# Tuning a nanobody against ribosomal protein uL23

The surface this nanobody covers on large ribosomal subunit protein uL23 brings together a charged N-terminal stretch, the end of a helix and a largely hydrophobic C-terminal tail. All structures and binding effects described here come from computation, not from experiments.

Target: MEARDILRKPIVTEKTMALLEDNKYSFLVDIKANKSEIKKAVEQIFKVKVEKVNTLIVKGKPKRVRNSVGRTSDVKKAIVKLREGDKIELFEGI

Starting nanobody: QVKLQESGGGLVQPGESLTLSCAVSVRLSIINYLGWYRQAPGKQREMVASIYQGGITSYLDSVKGRFTVSRDNTKNTVKLQMNSLKPEDTAIYYCNALRYSLSDAYDYWGQGTQVTVSS

Predicted starting complex, target first:
């Protein structure tokens, strides 16, 4: 599984912005990716070293599909702590 | 918006070499992934070669040892050196870039450059 397929997108909320003070970055990741794979993906994509990865599964939500109720897919979120001195620069737009 | 422009395609004989170039409209330091893809008529687009910001490269098995991807951060270009070209390498070659931003992950594609290897 390629690193770009593992690391889907950053998660930017008031809570995740507060974690940046602790050098922690939050990402939506592929549900099948384990912590070791996520660590490698972040290191390859951003040229940083990762100290720690925490993951959690967020259960899918109900949604309407024609005259019935289905569910959105479960998603995995990762909180990635970088080595002291390393940073990921994320820019809005270009 | 990131703009990508490919060049260097053309018609060559089997066994010859070509160098494809992709001009990137922004500095490469903000681009997290750069790749070359190709599409032959009637086939799906496939990854040929890629390079991540961290320096890791990857290649399609059928081009390993013949193709080399590289980047030049001072000229904001990505190159694909294609040696020992074969008729099966005939395709339109596309430059691809992926950038992670605060709000999303964005893919950018060039318009493509034709590579034709005659028999």
């Amino acid at each position: 599984m390629e690193a770009r397929d593992i690391l889907r997108k950053p998660i930017v909320t008031e809570k995740t912005m507060a974690l940046l003070e602790d050098n922690k970055y939050s990402f939506l990741v592929d549900i099948k990716a384990n912590k070791s794979e996520i660590k490698k993906a972040v290191e390859q994509i951003f040229k940083v070293k990762v100290e720690k990865v925490n993951t959690l599964i967020v259960k899918g939500k109900p949604k309407r599909v024609r005259n019935s109720v289905g569910r959105t897919s479960d998603v995995k979120k990762a909180i990635v702590k970088l080595r002291e001195g390393d940073k990921i620069e994320l820019f809005e737009g270009i | 918006q990131v703009k990508l422009q490919e060049s260097g395609g053309g018609l060559v004989q089997p066994g010859e070499s070509l160098t494809l170039s992709c001009a990137v409209s922004v500095r490469l330091s903000i681009i997290n992934y750069l790749g070359w893809y190709r599409q032959a008529p009637g086939k799906q687009r496939e990854m040929v070669a890629s390079i991540y910001q961290g320096g890791i490269t990857s290649y399609l098995d059928s081009v390993k040892g013949r193709f080399t991807v590289s980047r030049d951060n001072t000229k904001n270009t990505v190159k694909l050196q294609m040696n020992s070209l074969k008729p099966e390498d005939t395709a339109i070659y596309y430059c691809n870039a992926l950038r992670y931003s605060l709000s999303d992950a964005y893919d950018y594609w060039g318009q493509g450059t034709q590579v034709t290897v005659s028999s």

Residues are numbered sequentially along each chain, without an antibody numbering scheme. Each candidate makes one mutation in the nanobody's parent sequence, the best design so far.

## S103G

What happens when this CDR3 serine loses its side chain?

Result: The candidate strongly underperforms in silico. S103 hydrogen-bonds to target E92, and with glycine no reliable binding pose emerges. Losing the hydroxyl and loosening the loop may both contribute.

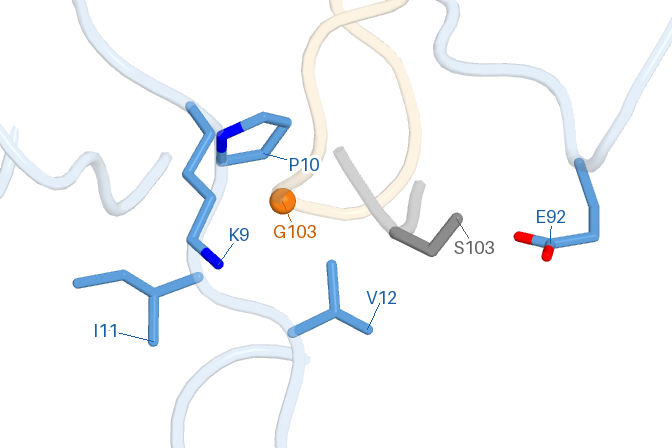
S103G overlaid on the parent pose near target E92, with the old side chain gray, the new orange and target residues blue. Each close-up shows one of several predicted models, with close polar atoms joined by dashes; only those that persist from model to model count as bonds in the text.

## Y33R

Can arginine replace this CDR1 tyrosine?

Result: The predicted effect is strongly negative. Y33 lies against target R4, while the mutant has no dependable pose. Swapping an aromatic partner for another positive charge plausibly repels R4.

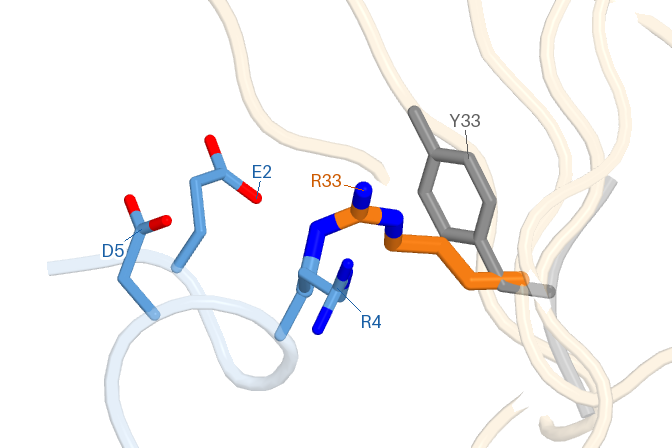
Y33R beside target E2, R4 and D5.

## S101G

How does glycine fare at this CDR3 position?

Result: It underperforms badly in silico. S101 only grazes target P10, L90 and F91, so its contacts hardly explain why the pose becomes uncertain. Extra loop flexibility is one possibility.

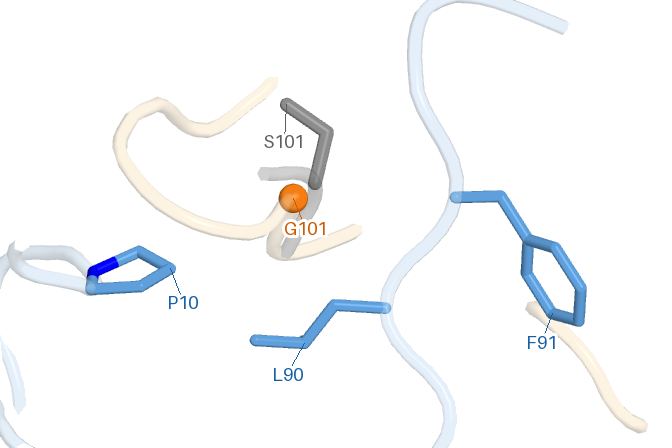
S101G overlaid on the parent pose near target P10, L90 and F91.

## L102A

Can this CDR3 leucine shrink to alanine?

Result: The predicted effect is large and negative. L102 nestles against target L90, F91 and E92, and its backbone hydrogen-bonds with that of F91. Alanine yields no trustworthy pose, probably because it covers too little of this greasy patch.

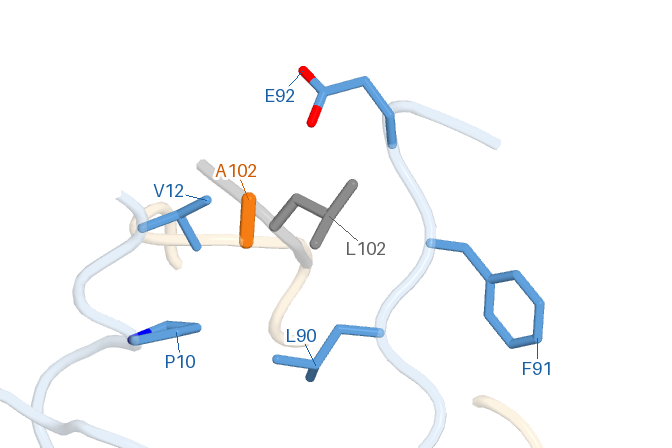
L102A overlaid on the parent pose near target L90, F91 and E92.

## L102E

What about glutamate at the same position?

Result: This candidate also falls far below the parent in silico, and its placement is unresolved. A carboxylate likely suits neither the target's hydrophobic L90 and F91 nor its acidic E92.

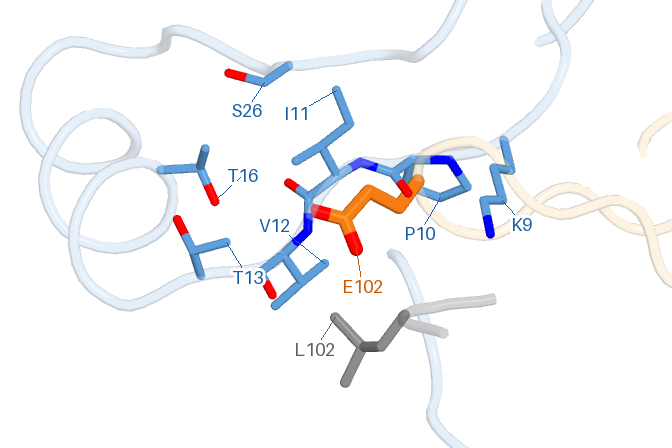
L102E overlaid on the parent pose near target K9, P10 and V12.

## Y52L

Can leucine stand in for this CDR2 tyrosine?

Result: Y52L underperforms by a wide margin in silico. Y52 hydrogen-bonds to target E2 and the backbone of A3 and R4, while resting on A3, R4 and I45. Leucine has neither ring nor hydroxyl, which may explain why no convincing pose appears.

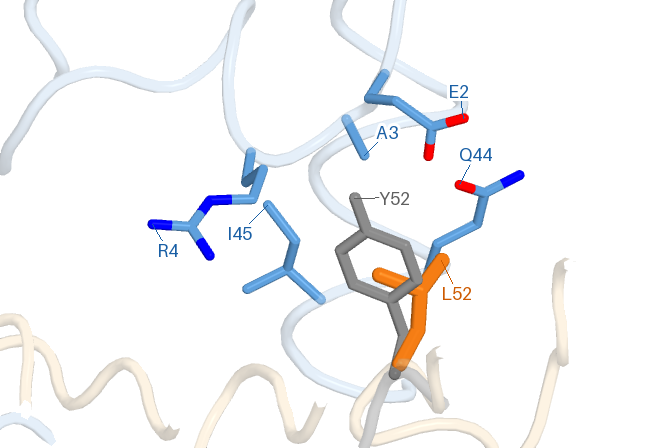
Y52L overlaid on the parent pose near target E2, A3, R4 and I45.

## G54H

What does histidine do in place of this CDR2 glycine?

Result: The predicted effect is neutral, so the parent stays. H54 touches target K47 but gives up glycine's backbone hydrogen bond with target Q44. Nanobody M47, S50 and S58 gain contacts with target E2, while I30 and L102 leave target F91 and N32 leaves F46. The gains and losses appear to cancel.

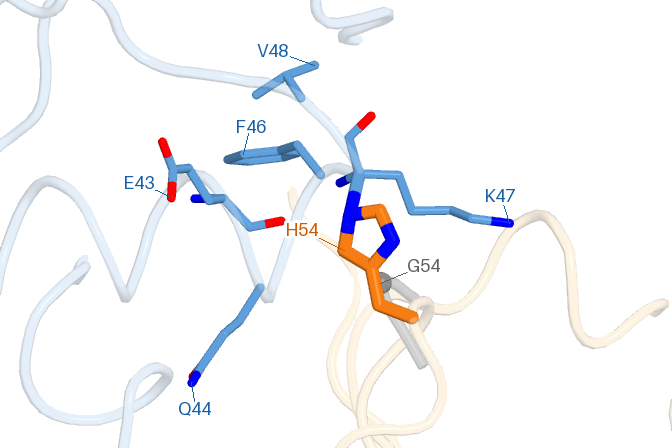
G54H beside target Q44 and K47.

## N32G

What if this CDR1 asparagine becomes glycine?

Result: The mutation has a strongly negative predicted effect. N32 sits against target I45 and F46 at the helix end. Glycine cannot supply that side-chain packing, a possible reason the model finds no secure pose.

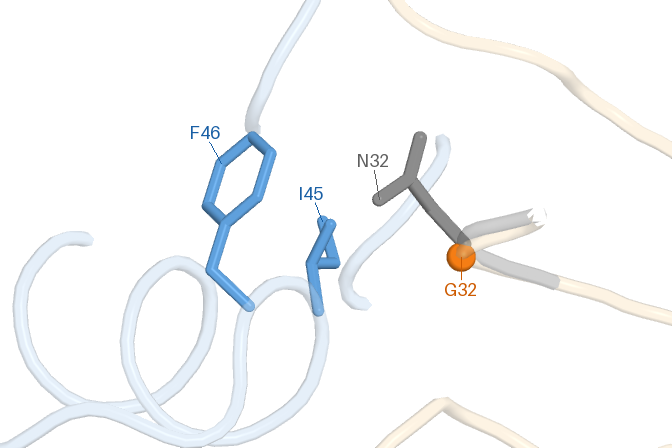
N32G overlaid on the parent pose near target I45 and F46.

## L102K

How does lysine compare with leucine here in CDR3?

Result: It markedly underperforms in silico. The nanobody adopts a different pose, where K102 touches target F91 without leucine's backbone bond or its contacts with target L90 and E92. Together with alanine and glutamate, this suggests the position favors uncharged bulk.

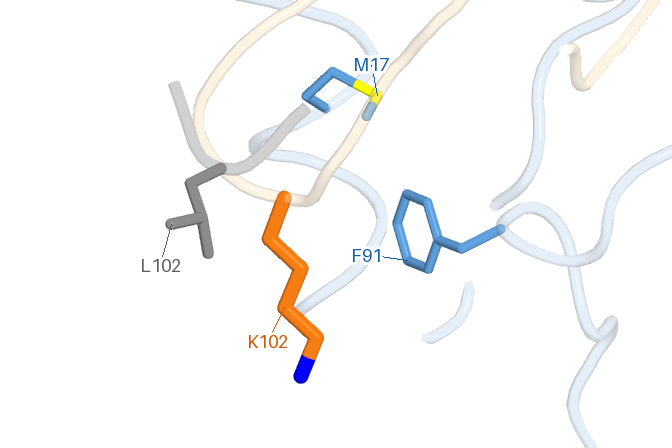
L102K near target M17 and F91, with the parent overlaid on the new pose.

## N32D

Can aspartate substitute for the similarly shaped asparagine in CDR1?

Result: The predicted effect is sharply negative. The packing of N32 on target I45 and F46 gives way to an uncertain pose. Size alone is apparently insufficient, and burying a charge beside these hydrophobic residues is probably costly.

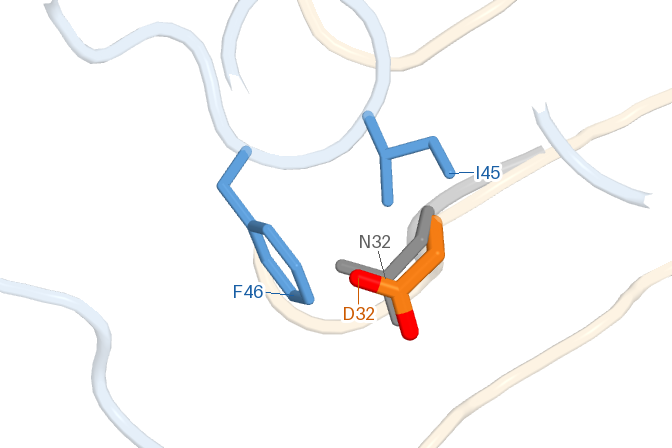
N32D overlaid on the parent pose near target I45 and F46.

## L98Y

What follows from enlarging this CDR3 leucine to tyrosine?

Result: The candidate underperforms heavily in silico. L98 rests against target R4, but the tyrosine variant cannot be placed reliably. Its ring may crowd a space shared with nanobody Y33, N96 and D107, which also contact R4.

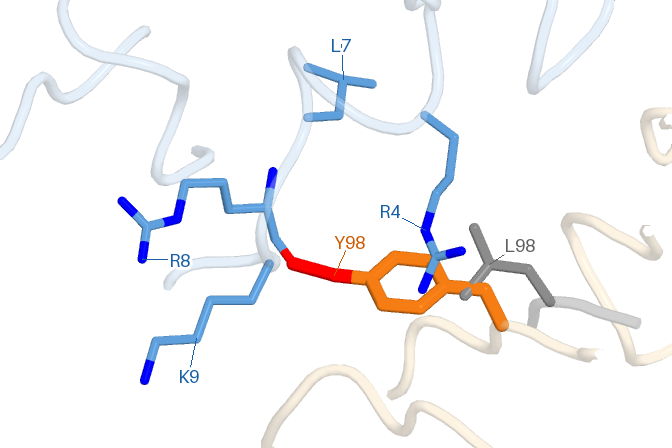
L98Y near target R4, L7, R8 and K9.

## A105R

What does arginine do in place of this CDR3 alanine?

Result: A105R outperforms the parent in silico and becomes the new parent sequence. Alanine scarcely reaches target R8 and K9, whereas arginine lies along R8 and hydrogen-bonds to the backbone of target R4.

Nanobody Y37, in the framework, gains a hydrogen bond to R4, and S103 adds a backbone bond to target E92, although L102 loses its packing and backbone bond with target F91. The gains seem to outweigh both that loss and the repulsion expected between R105 and R4.

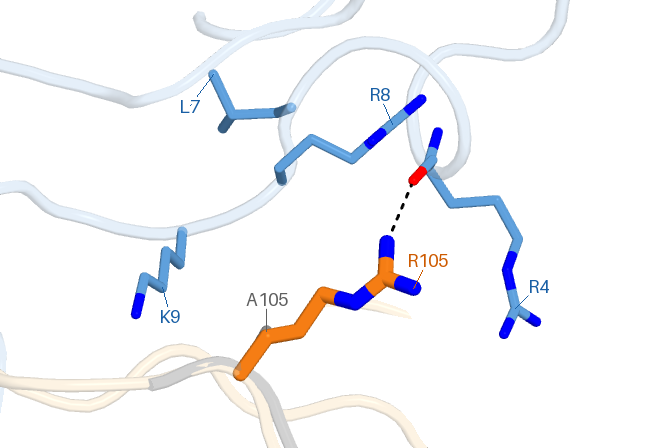
A105R beside target R4, L7, R8 and K9.

## R105K

Is lysine interchangeable with the new arginine?

Result: The predicted effect is steeply negative. Locally, K105 looks comfortable, bonding to the backbone of target R4 and L7 and touching R8 and K9. Nanobody Y37 and M47 also gain contacts with target E2.

However, nanobody Y52 loses its hold on target R4, and G54 its backbone bond with target Q44. The cost may therefore lie in CDR2, and positive charge alone does not seem to explain arginine's benefit.

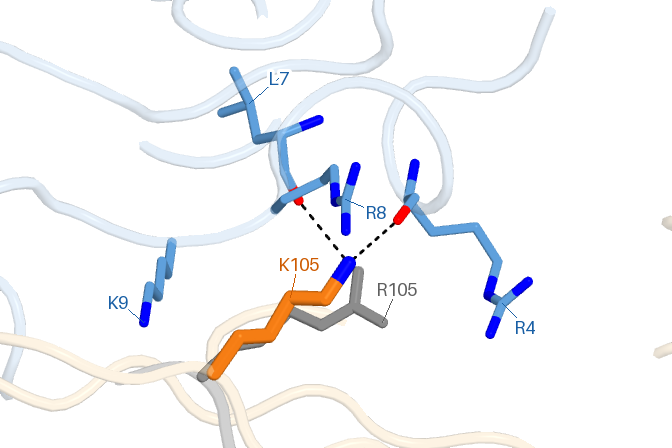
R105K beside target R4, L7, R8 and K9.

## Y100L

How does leucine fare in place of this CDR3 tyrosine?

Result: It substantially underperforms in silico. Y100 spans target L7, K9, I45 and F46 and hydrogen-bonds to the L7 backbone, while leucine reaches only target P10 and F46. Nanobody N32 also leaves F46, and G54 and S103 lose their backbone bonds to the target. Tyrosine probably holds the interface together by bridging the N-terminal stretch and the helix.

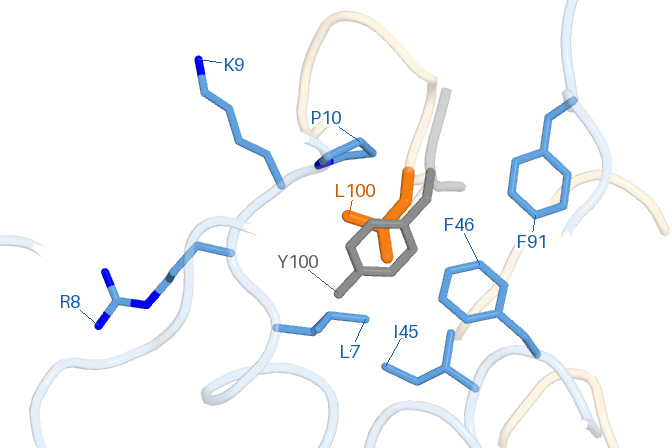
Y100L among target L7, K9, P10, I45 and F46.

## G54A

What does adding a methyl group to this CDR2 glycine do?

Result: The predicted effect is positive, and G54A joins A105R in the parent sequence. Alanine keeps the backbone hydrogen bond with target Q44 and adds packing against Q44 and K47. Histidine, tested in the earlier parent, reached K47 but lost that bond, so a small side chain seems to allow both.

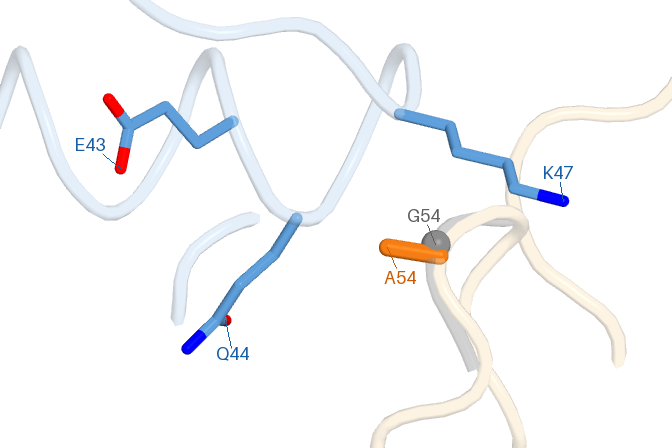
G54A beside target E43, Q44 and K47.

## Q53A

What about alanine at the neighboring CDR2 position?

Result: This candidate lags far behind in silico. Q53 leans on target F46, and alanine trades that contact for a backbone bond with target Q44. Nanobody R99 loses its bond to the target F91 backbone and its contact with I94, while L102 shifts from target E92 to F91. Glutamine may help seat the nanobody so that CDR3 meets the tail.

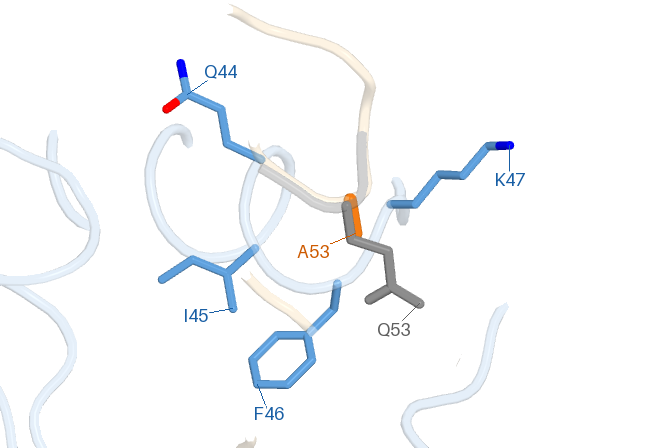
Q53A near target Q44, I45, F46 and K47.

## S58D

What happens when this CDR2 serine becomes aspartate?

Result: A large negative effect is predicted, with no well-defined pose. S58 only brushes target E2, so lost contact explains little. Repulsion between the neighboring carboxylates is a likelier cause.

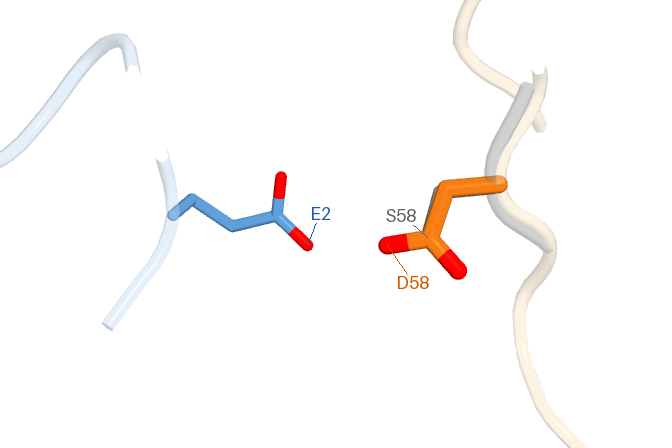
S58D overlaid on the parent pose near target E2.

## What uL23 wants from a binder

The best design carries G54A and A105R. It far outperforms the starting nanobody in silico, and its interface is modelled with confidence.

Final nanobody: QVKLQESGGGLVQPGESLTLSCAVSVRLSIINYLGWYRQAPGKQREMVASIYQAGITSYLDSVKGRFTVSRDNTKNTVKLQMNSLKPEDTAIYYCNALRYSLSDRYDYWGQGTQVTVSS

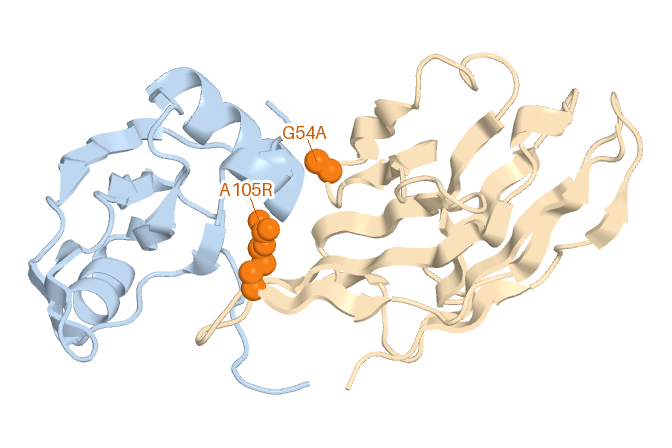
The final complex, with the target pale blue, the nanobody pale orange and the G54A and A105R side chains as orange spheres.

Around target R4, the predictions favor aromatic nanobody Y33 and Y52 and aliphatic L98, alongside hydrogen bonds from Y37 and N96 and a salt bridge from D107. Arginine is preferred at nanobody position 105, where it reaches the backbone of target R4 and L7.

At the helix end, they favor the neutral amides of nanobody N32 and Q53 against target F46, a small alanine at 54 against target Q44 and K47, and Y100 bridging back to target L7. Along the target's tail, they favor hydrophobic L102 on L90 and the S103 hydroxyl on E92, with nanobody V26, I30 and R99 covering I94.

The predictions argue against charge at nanobody positions 32 and 102, arginine at 33, aspartate at 58 and extra bulk at 98. They also disfavor glycine at 32, 101 or 103, alanine at 53 or 102, and the seemingly mild swaps of tyrosine to leucine at 52 or 100 and arginine to lysine at 105.